Student: The target is protein-L-isoaspartate O-methyltransferase from Pyrobaculum aerophilum, and its partner is a 94-residue minibinder.

Target: MAKRLVEELERDGIVKSERVKRALLTVPREEFVLPEYRMMAYEDRPLPLFAGATISAPHMVAMMCELIEPRPGMKILEVGTGSGYHAAVCAEAIEKKGRIYTIEIVKELAVFAAQNLERLGYWGVVEVYHGDGKKGLEKHAPFDAIIVTAAADVIPPALIRQLKDGGVMVIPVEERLGQVLYKVVKRGDKIEKKAITYVMFVPLR

Starting binder: MFALSLDVDENNRAKVFYNPESGPLFVEMMLRNKDPRARELGRRAERLWKRLVRLSRAVNRKGRVSPEELYRLRKTMKEIMEVHRAYIEIIDRQ

The predicted pose of the binder on its target:
């Protein structure tokens, strides 16, 4: 099931690197969805979680992972843990050599994600925090990459500060006519922002 | 991500990544909520999702998007997310 989905994503130009391809083939997405949705796990669609959250569609997970250009040794911050799926994909994309820190504002989701990640062997590479992700995670900053899985009204200044020089942030931002996914690269005291695609993400709380 | 993404290049070539079954799943969640305000949001979402599917199918069939089609798609996407934001506010109080 994963193989067919990944082949489609390659054909569509979404999956571009061997690292992301292998990550998507390795992480058992069905273990991160609610039980009633297991049969839909490998359809390219978002699925409901509780508290109004979703597990992102596979193509979006793949796209965001490709945009940060994952490599072993990276320190990555994810804002919006959800089920933990995206964090697990990132962990596999860096060959479990590095650290993924992920923050979730909804406590019950943070617990759910931590349980999934521990059960599937990602504990030790992925650390789950309950908290306000707009503040980042100062004690582990700076980060090589930041992935934000919810739409922000403005790019949180804390996340820009906590990004390494040359680091990449991938973030959906609410604009007048909807949300735009941006790739943000830090260049000294400045940032470079590139519009990637139009998206629909749950709001960043 | 809630539902879809829309890729548009500098030559107006376009592809919408969506699953037409996504909307009905979320609409049913809203329609079954105990709060009548959430159910009203569900009815609005249903109309918006149907519009989104029609627009997305047309764009994918052509592989291109006109400025008018792009505006309609983006506006529909925005309205759906406004409904979802309102829904979250209701369930957060529950």
């Amino acid at each position: 099931m994963a193989k067919r989905l990944v082949e489609e994503l390659e054909r569509d130009g979404i999956v571009k690197s061997e690292r992301v391809k292998r990550a998507l083939l390795t992480v058992p997405r069905e273990e991160f969805v609610l039980p009633e949705y297991r049969m839909m796990a490998y359809e390219d669609r978002p699925l409901p979680l509780f508290a109004g959250a979703t597990i992102s569609a596979p193509h979006m997970v793949a796209m965001m992972c490709e945009l940060i250009e994952p490599r072993p040794g990276m320190k990555i911050l994810e804002v919006g843990t959800g089920s933990g799926y995206h964090a697990a994909v990132c962990a596999e994309a860096i060959e479990k050599k590095g650290r993924i820190y992920t923050i979730e504002i909804v406590k019950e989701l943070a617990v759910f994600a931590a349980q999934n990640l521990e059960r599937l062997g990602y504990w030790g590479v992925v650390e789950v925090y309950h908290g306000d992700g707009k503040k980042g995670l100062e004690k582990h900053a700076p980060f090589d990459a930041i992935i934000v899985t919810a739409a922000a009204d403005v790019i949180p200044p804390a996340l820009i500060r906590q990004l390494k020089d040359g680091g990449v942030m991938v973030i959906p931002v609410e604009e007048r006519l909807g949300q735009v996914l941006y790739k943000v690269v830090k260049r000294g005291d400045k940032i470079e922002k590139k519009a990637i695609t139009y998206v629909m993400f749950v709001p960043l709380r | 991500m809630f539902a879809l993404s829309l890729d548009v290049d500098e030559n107006n070539r376009a592809k919408v990544f969506y699953n037409p079954e996504s909307g009905p799943l979320f609409v049913e969640m809203m329609l079954r909520n105990k709060d009548p305000r959430a159910r009203e949001l569900g009815r609005r979402a249903e109309r918006l999702w149907k519009r989104l599917v029609r627009l997305s199918r047309a764009v994918n069939r052509k592989g291109r998007v006109s400025p008018e089609e792009l505006y309609r798609l983006r506006k529909t996407m925005k309205e759906i997310m406004e409904v979802h934001r309102a829904y979250i506010e209701i369930i957060d109080r529950q």

Where is the site?

Tutor: The binder's first strand pairs with target residues Thr197 to Met200, while its helices reach toward target Pro48 and Leu177. All structures and binding outcomes here are computed rather than measured. Each step applies swaps to the template, the best binder so far.

Student: Would p.Leu6Tyr + p.Phe26Ile disrupt binding?

Tutor: Yes, severe disruption is predicted. In strand 1, Tyr6 keeps leucine's contacts with target Thr197 and Tyr198. In helix 1, Ile26 still meets target Pro48 but loses Thr54. Either extra bulk or shorter reach could be responsible.

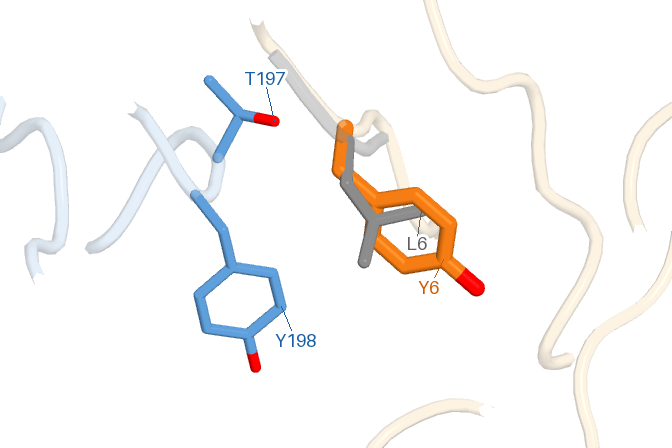
Binder p.Leu6Tyr beside target Thr197 and Tyr198, with the old side chain gray, the new orange and the target blue. These views use one predicted model apiece and draw its polar contacts as dashes; the text counts only contacts that most of the models share.

Student: Would the binder bind better or worse after p.Phe17His + p.Met81Ile?

Tutor: Neither, it is predicted to be similar, so the template stays. In strand 2, His17 keeps target Ile14 and His59 but loses Asp12. In helix 3, Ile81 preserves a hydrophobic contact with target Met200 and adds Gln179.

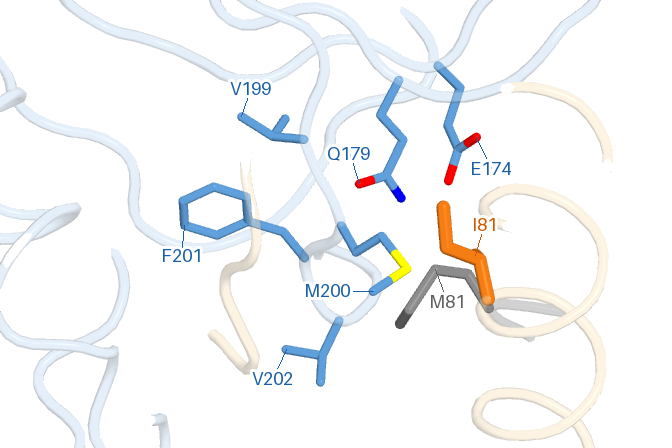
Binder p.Met81Ile near target Gln179 and Met200.

Student: Should I expect p.Met1Ser + p.Ile88Ser to boost binding?

Tutor: No, expect no change. At the binder's tip, Ser1 trades some packing for a hydrogen bond to the backbone of target Thr149. In helix 3, Ser88 loses isoleucine's contact with target Pro203. Gains and losses may cancel.

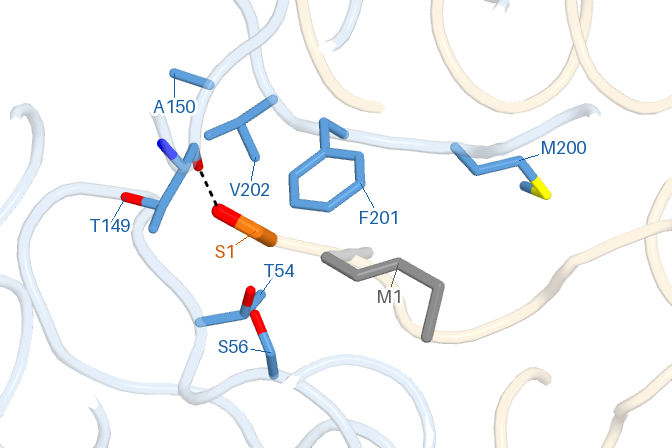
Binder p.Met1Ser near target Thr54, Ser56 and Thr149.

Student: Would p.Arg74Val + p.Ile91Phe disrupt binding?

Tutor: Yes, predicted binding weakens. Both sit in helix 3. Val74 still touches target Leu177 and Tyr198 but cannot make arginine's hydrogen bond to the Leu177 backbone. Phe91 meets target Ala51 as isoleucine does. Neither swap can be blamed separately.

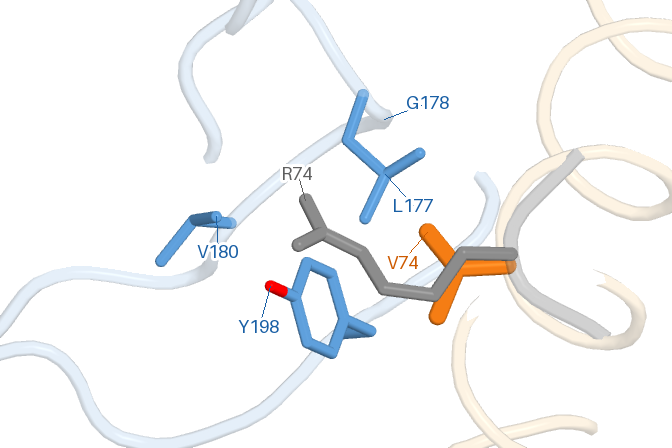
Binder p.Arg74Val beside target Leu177 and Tyr198.

Student: Is binding better or worse after p.Ala3Tyr + p.Met81Ile?

Tutor: Slightly worse, in the prediction. In strand 1, Tyr3 leaves target Met200 for Asp44, Arg45, Pro46, Ala57 and His59, while Ile81 again adds target Gln179. Binder Leu4 loses its backbone bond to target Met200, so the ring may disturb strand pairing.

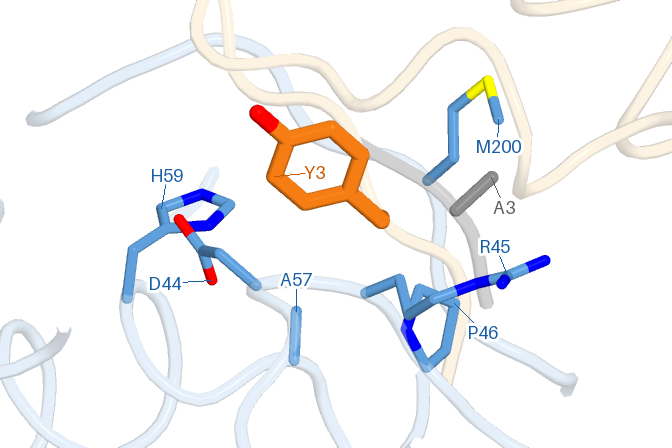
Binder p.Ala3Tyr among target Asp44, Pro46 and His59.

Student: Should I expect a boost from p.Leu4Phe + p.Lys15Tyr?

Tutor: No, expect a steep decline. Phe4 rests against target Met200 without leucine's backbone bond, and uncharged Tyr15, in strand 2, loses the salt bridge to target Asp12. Other strand contacts go too, so the damage may be cumulative.

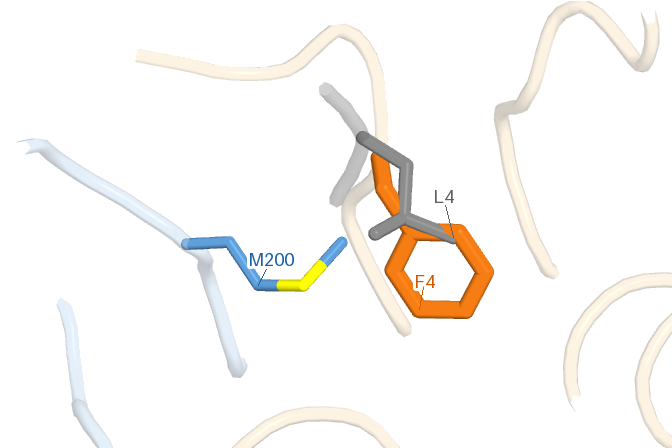
Binder p.Leu4Phe beside target Met200.

Student: Would p.Leu4Ile + p.Asp7Tyr disrupt binding?

Tutor: No, modelled binding looks undisturbed. Ile4 keeps both packing and backbone pairing with target Met200. Further along the strand, Tyr7 loses aspartate's side-chain hydrogen bond to target Thr197 but retains the backbone one, suggesting that aspartate is dispensable.

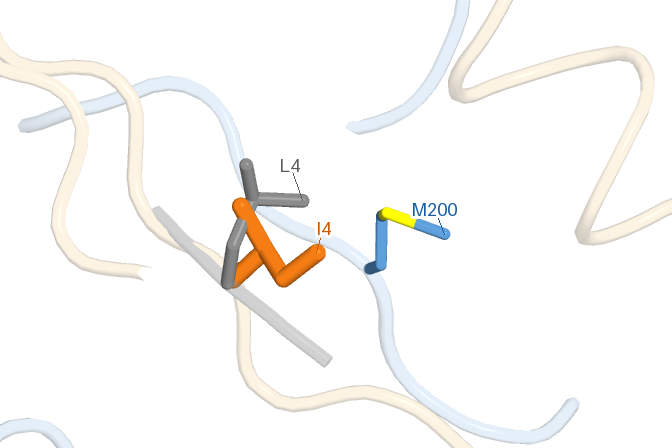
Binder p.Leu4Ile beside target Met200.

Student: Would it bind better or worse after p.Leu4Phe + p.Met81Ser?

Tutor: Worse, the prediction says. Phe4 keeps both contacts with target Met200, but Ser81 leaves that residue to hydrogen-bond with target Gln179. Binder Trp49 also loses it, so thinner hydrophobic cover may hurt this template.

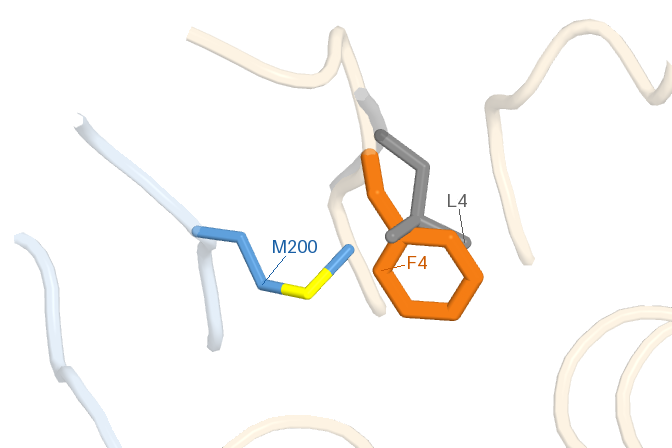
Binder p.Leu4Phe next to target Met200.

Student: Should I expect p.Phe26Met + p.Arg74Leu to boost binding?

Tutor: No, expect much the same. Flexible Met26 reaches target Pro48 and Thr54, as phenylalanine does. Leu74 keeps target Tyr198 but loses Leu177, suggesting that arginine's hydrogen bond there is not essential.

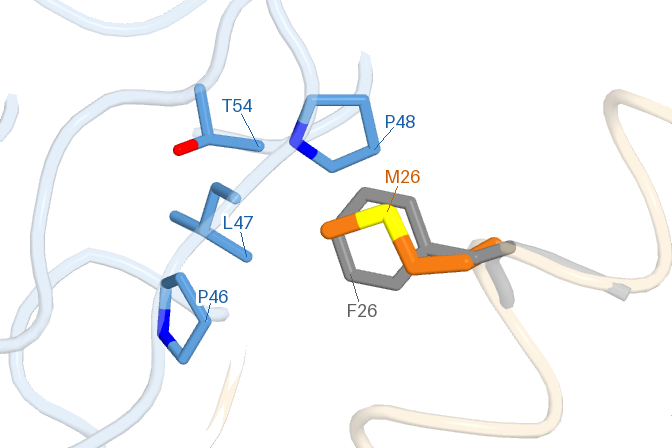
Binder p.Phe26Met near target Pro48 and Thr54.

Student: Would p.Phe2Asn + p.Leu4Ile disrupt binding?

Tutor: No, it enhances predicted binding, and both swaps enter the template. In the opening loop, Asn2 gives up packing against target Thr54 and Met200, keeps Phe201 and hydrogen-bonds to Ser56. Ile4 still touches target Met200, without its backbone bond. Since Ile4 also appears in a neutral step, an amide suiting this partly polar pocket is the likelier explanation, though unproven.

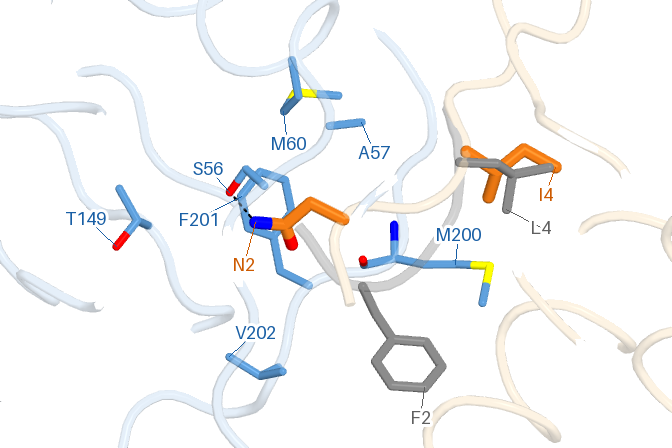
Binder p.Phe2Asn + p.Leu4Ile near target Ser56, Met200 and Phe201.

Student: Is binding better or worse after p.Ala3Gly + p.Asp7Gln?

Tutor: Slightly better, as modelled, and both carry forward. Gly3 loses alanine's packing against target Pro46, and Gln7 loses aspartate's hydrogen bond to target Thr197. Those losses don't explain a gain, though binder Arg85 acquires a salt bridge with target Glu174.

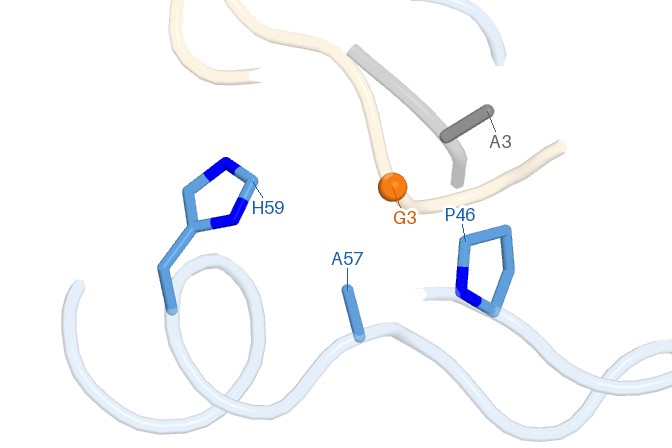
Binder p.Ala3Gly near target Pro46, Ala57 and His59.

Student: Should I expect p.Ser5Glu + p.Lys15Asn to boost binding?

Tutor: No, expect no change. In strand 1, Glu5 hydrogen-bonds to target Thr197 instead of His59 and reaches Met63. Asn15 drops the salt bridge with target Asp12, which therefore seems replaceable.

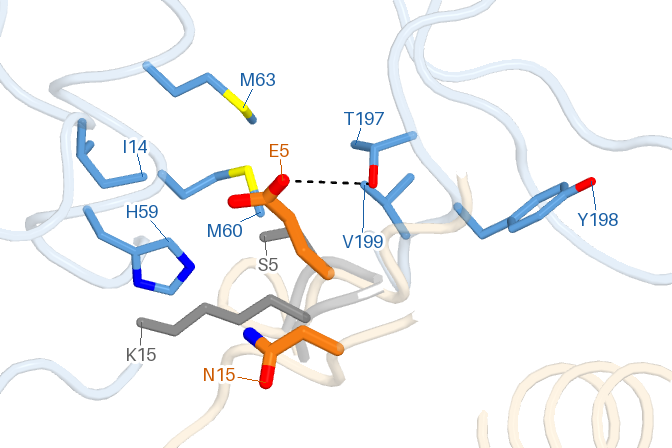
Binder p.Ser5Glu + p.Lys15Asn near target His59, Met63 and Thr197.

Student: Would p.Asn19Tyr + p.Met77Val disrupt binding?

Tutor: Yes, predicted binding falls sharply. Loop residue Tyr19 keeps target Arg45 and adds Pro46. In helix 3, the shorter Val77 keeps target Met200 but loses Val199. Crowding at the loop or poorer hydrophobic filling could each contribute.

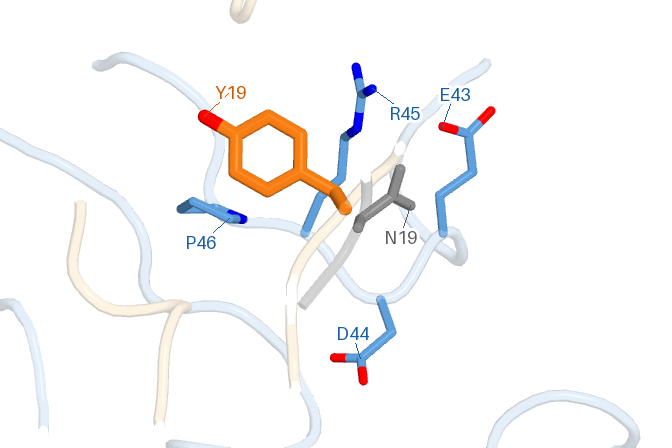
Binder p.Asn19Tyr beside target Arg45 and Pro46.

Student: Would it bind better or worse after p.Ser5Glu + p.Phe26Tyr?

Tutor: Neither, the computed result is similar. Glu5 now hydrogen-bonds to both target His59 and Thr197. Tyr26 keeps target Pro48 and hydrogen-bonds to Thr54 but loses Pro46 and Leu47, so new polar contacts may merely offset lost packing.

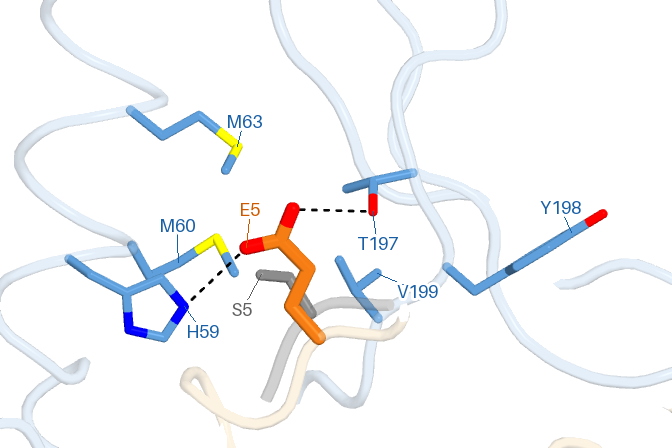
Binder p.Ser5Glu among target His59, Met60, Met63 and Thr197.

Student: Should I expect a boost from p.Tyr18Gly + p.Lys34Pro?

Tutor: Yes, a slight boost is predicted, and both join the template. Neither loop position holds the target firmly before or after, although Gly18 grazes the surface around target Asp44. Binder Asn2 shifts its hydrogen bonding from target Ser56 to Thr54 and packs against Val202. Any benefit is probably indirect, perhaps through loop shape.

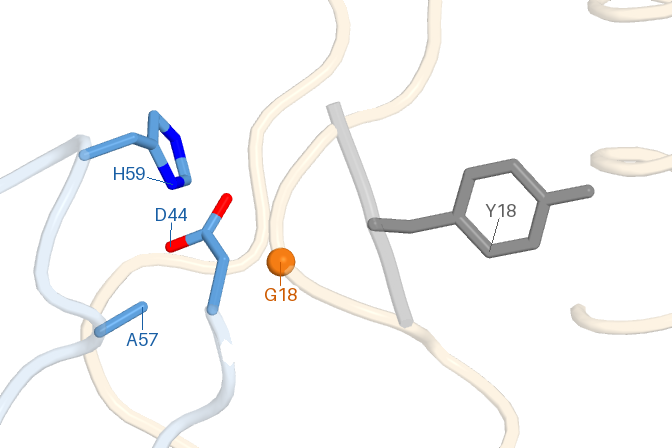
Binder p.Tyr18Gly near target Asp44, Ala57 and His59.

Student: Would p.Ile4Phe + p.Met81Ser disrupt binding?

Tutor: No, predicted binding looks undisturbed. Phe4 keeps packing and backbone pairing with target Met200 but loses Pro46, while Ser81 only brushes target Met200. The same two residues fare worse in the starting binder, so context seems to matter.

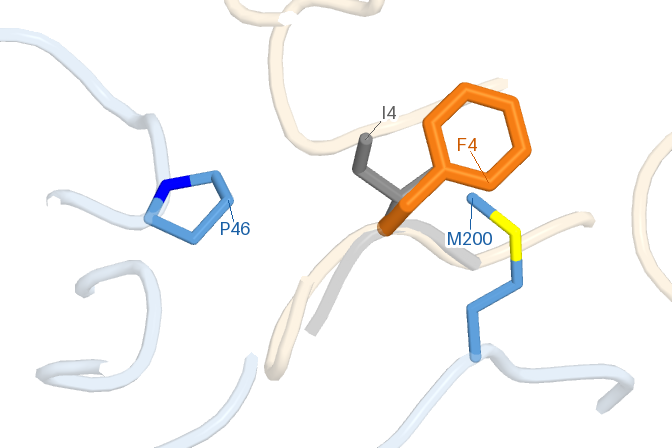
Binder p.Ile4Phe near target Pro46 and Met200.

Student: Is binding better or worse after p.Asn2His + p.Met29Ser?

Tutor: Neither, expect it to be similar. His2, also a hydrogen-bond donor, preserves asparagine's bonds to the backbones of target Thr149 and Val202. In helix 1, Ser29 loses methionine's contact with target Pro48, apparently at little cost.

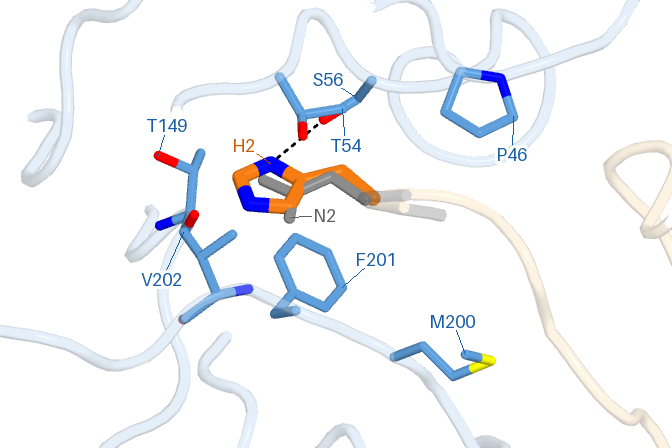
Binder p.Asn2His among target Thr54, Ser56, Thr149 and Val202.

Student: Should I expect p.Ile4Phe + p.Met81Leu to boost binding?

Tutor: No, expect no change. Phe4 again holds target Met200 while losing Pro46. Leu81 keeps target Met200 and adds Gln179, plausibly a fair hydrophobic substitute for methionine.

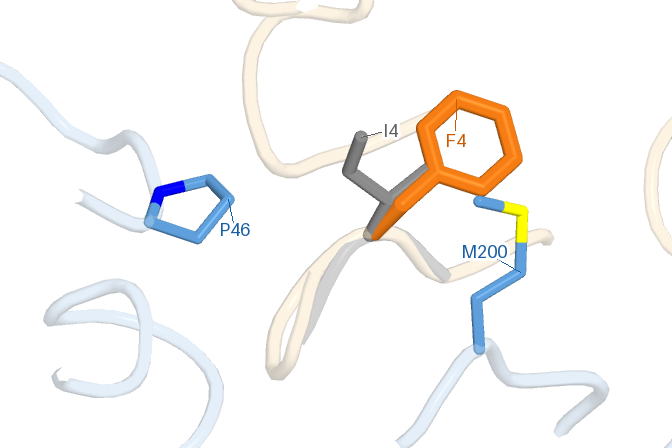
Binder p.Ile4Phe beside target Pro46 and Met200.

Student: Would p.Gly18Tyr + p.Ile88Val disrupt binding?

Tutor: No, modelled binding holds steady. Restored Tyr18 makes no lasting contact, and the smaller Val88 loses target Pro203. That cautions against crediting glycine alone for the earlier gain.

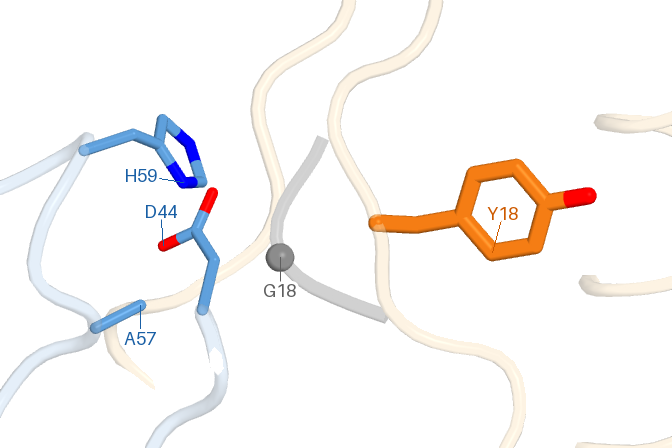
Binder p.Gly18Tyr near target Asp44, Ala57 and His59.

Student: Which design ranks best overall?

Tutor: The template carrying p.Phe2Asn + p.Ala3Gly + p.Leu4Ile + p.Asp7Gln + p.Tyr18Gly + p.Lys34Pro. It is predicted to bind far better than the start, with a confidently modelled interface.

Its sequence: MNGISLQVDENNRAKVFGNPESGPLFVEMMLRNPDPRARELGRRAERLWKRLVRLSRAVNRKGRVSPEELYRLRKTMKEIMEVHRAYIEIIDRQ

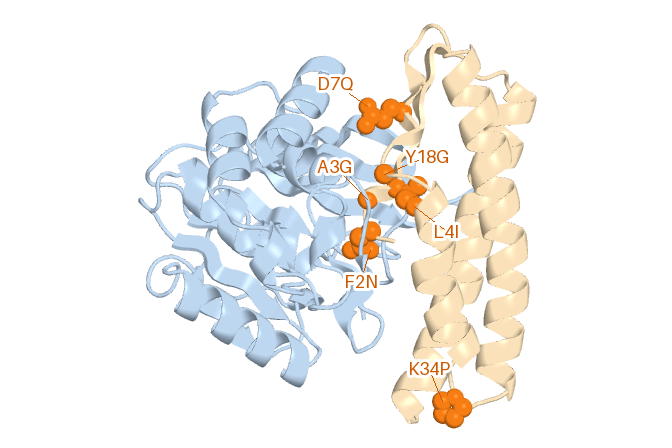
The final complex, with the target pale blue, the binder pale orange and side chains differing from the start as orange spheres.

Student: What does this target want from a binder?

Tutor: The predictions favor a strand whose backbone, at binder positions 3, 4 and 6, pairs with target Met200 and Tyr198. Ahead of it, they favor a polar hydrogen-bonding residue at binder position 2, asparagine or histidine, followed by something small at 3.

Hydrophobic side chains at binder positions 4, 49, 77, 80 and 81 surround target Met200, with some latitude at 4 and 81. Binder position 26 suits a side chain long enough to span target Pro48 and Thr54: phenylalanine, methionine or tyrosine. Binder Lys15 and Asp92 add salt bridges to target Asp12 and Arg205, though the first appears optional.

Because the swaps come in pairs, so do the warnings. The predictions most disfavor binder Tyr6 with Ile26, Phe4 with Tyr15, and Tyr19 with Val77, and less strongly Val74 with Phe91. Each adds an aromatic ring while giving up an existing contact, a trade best avoided here.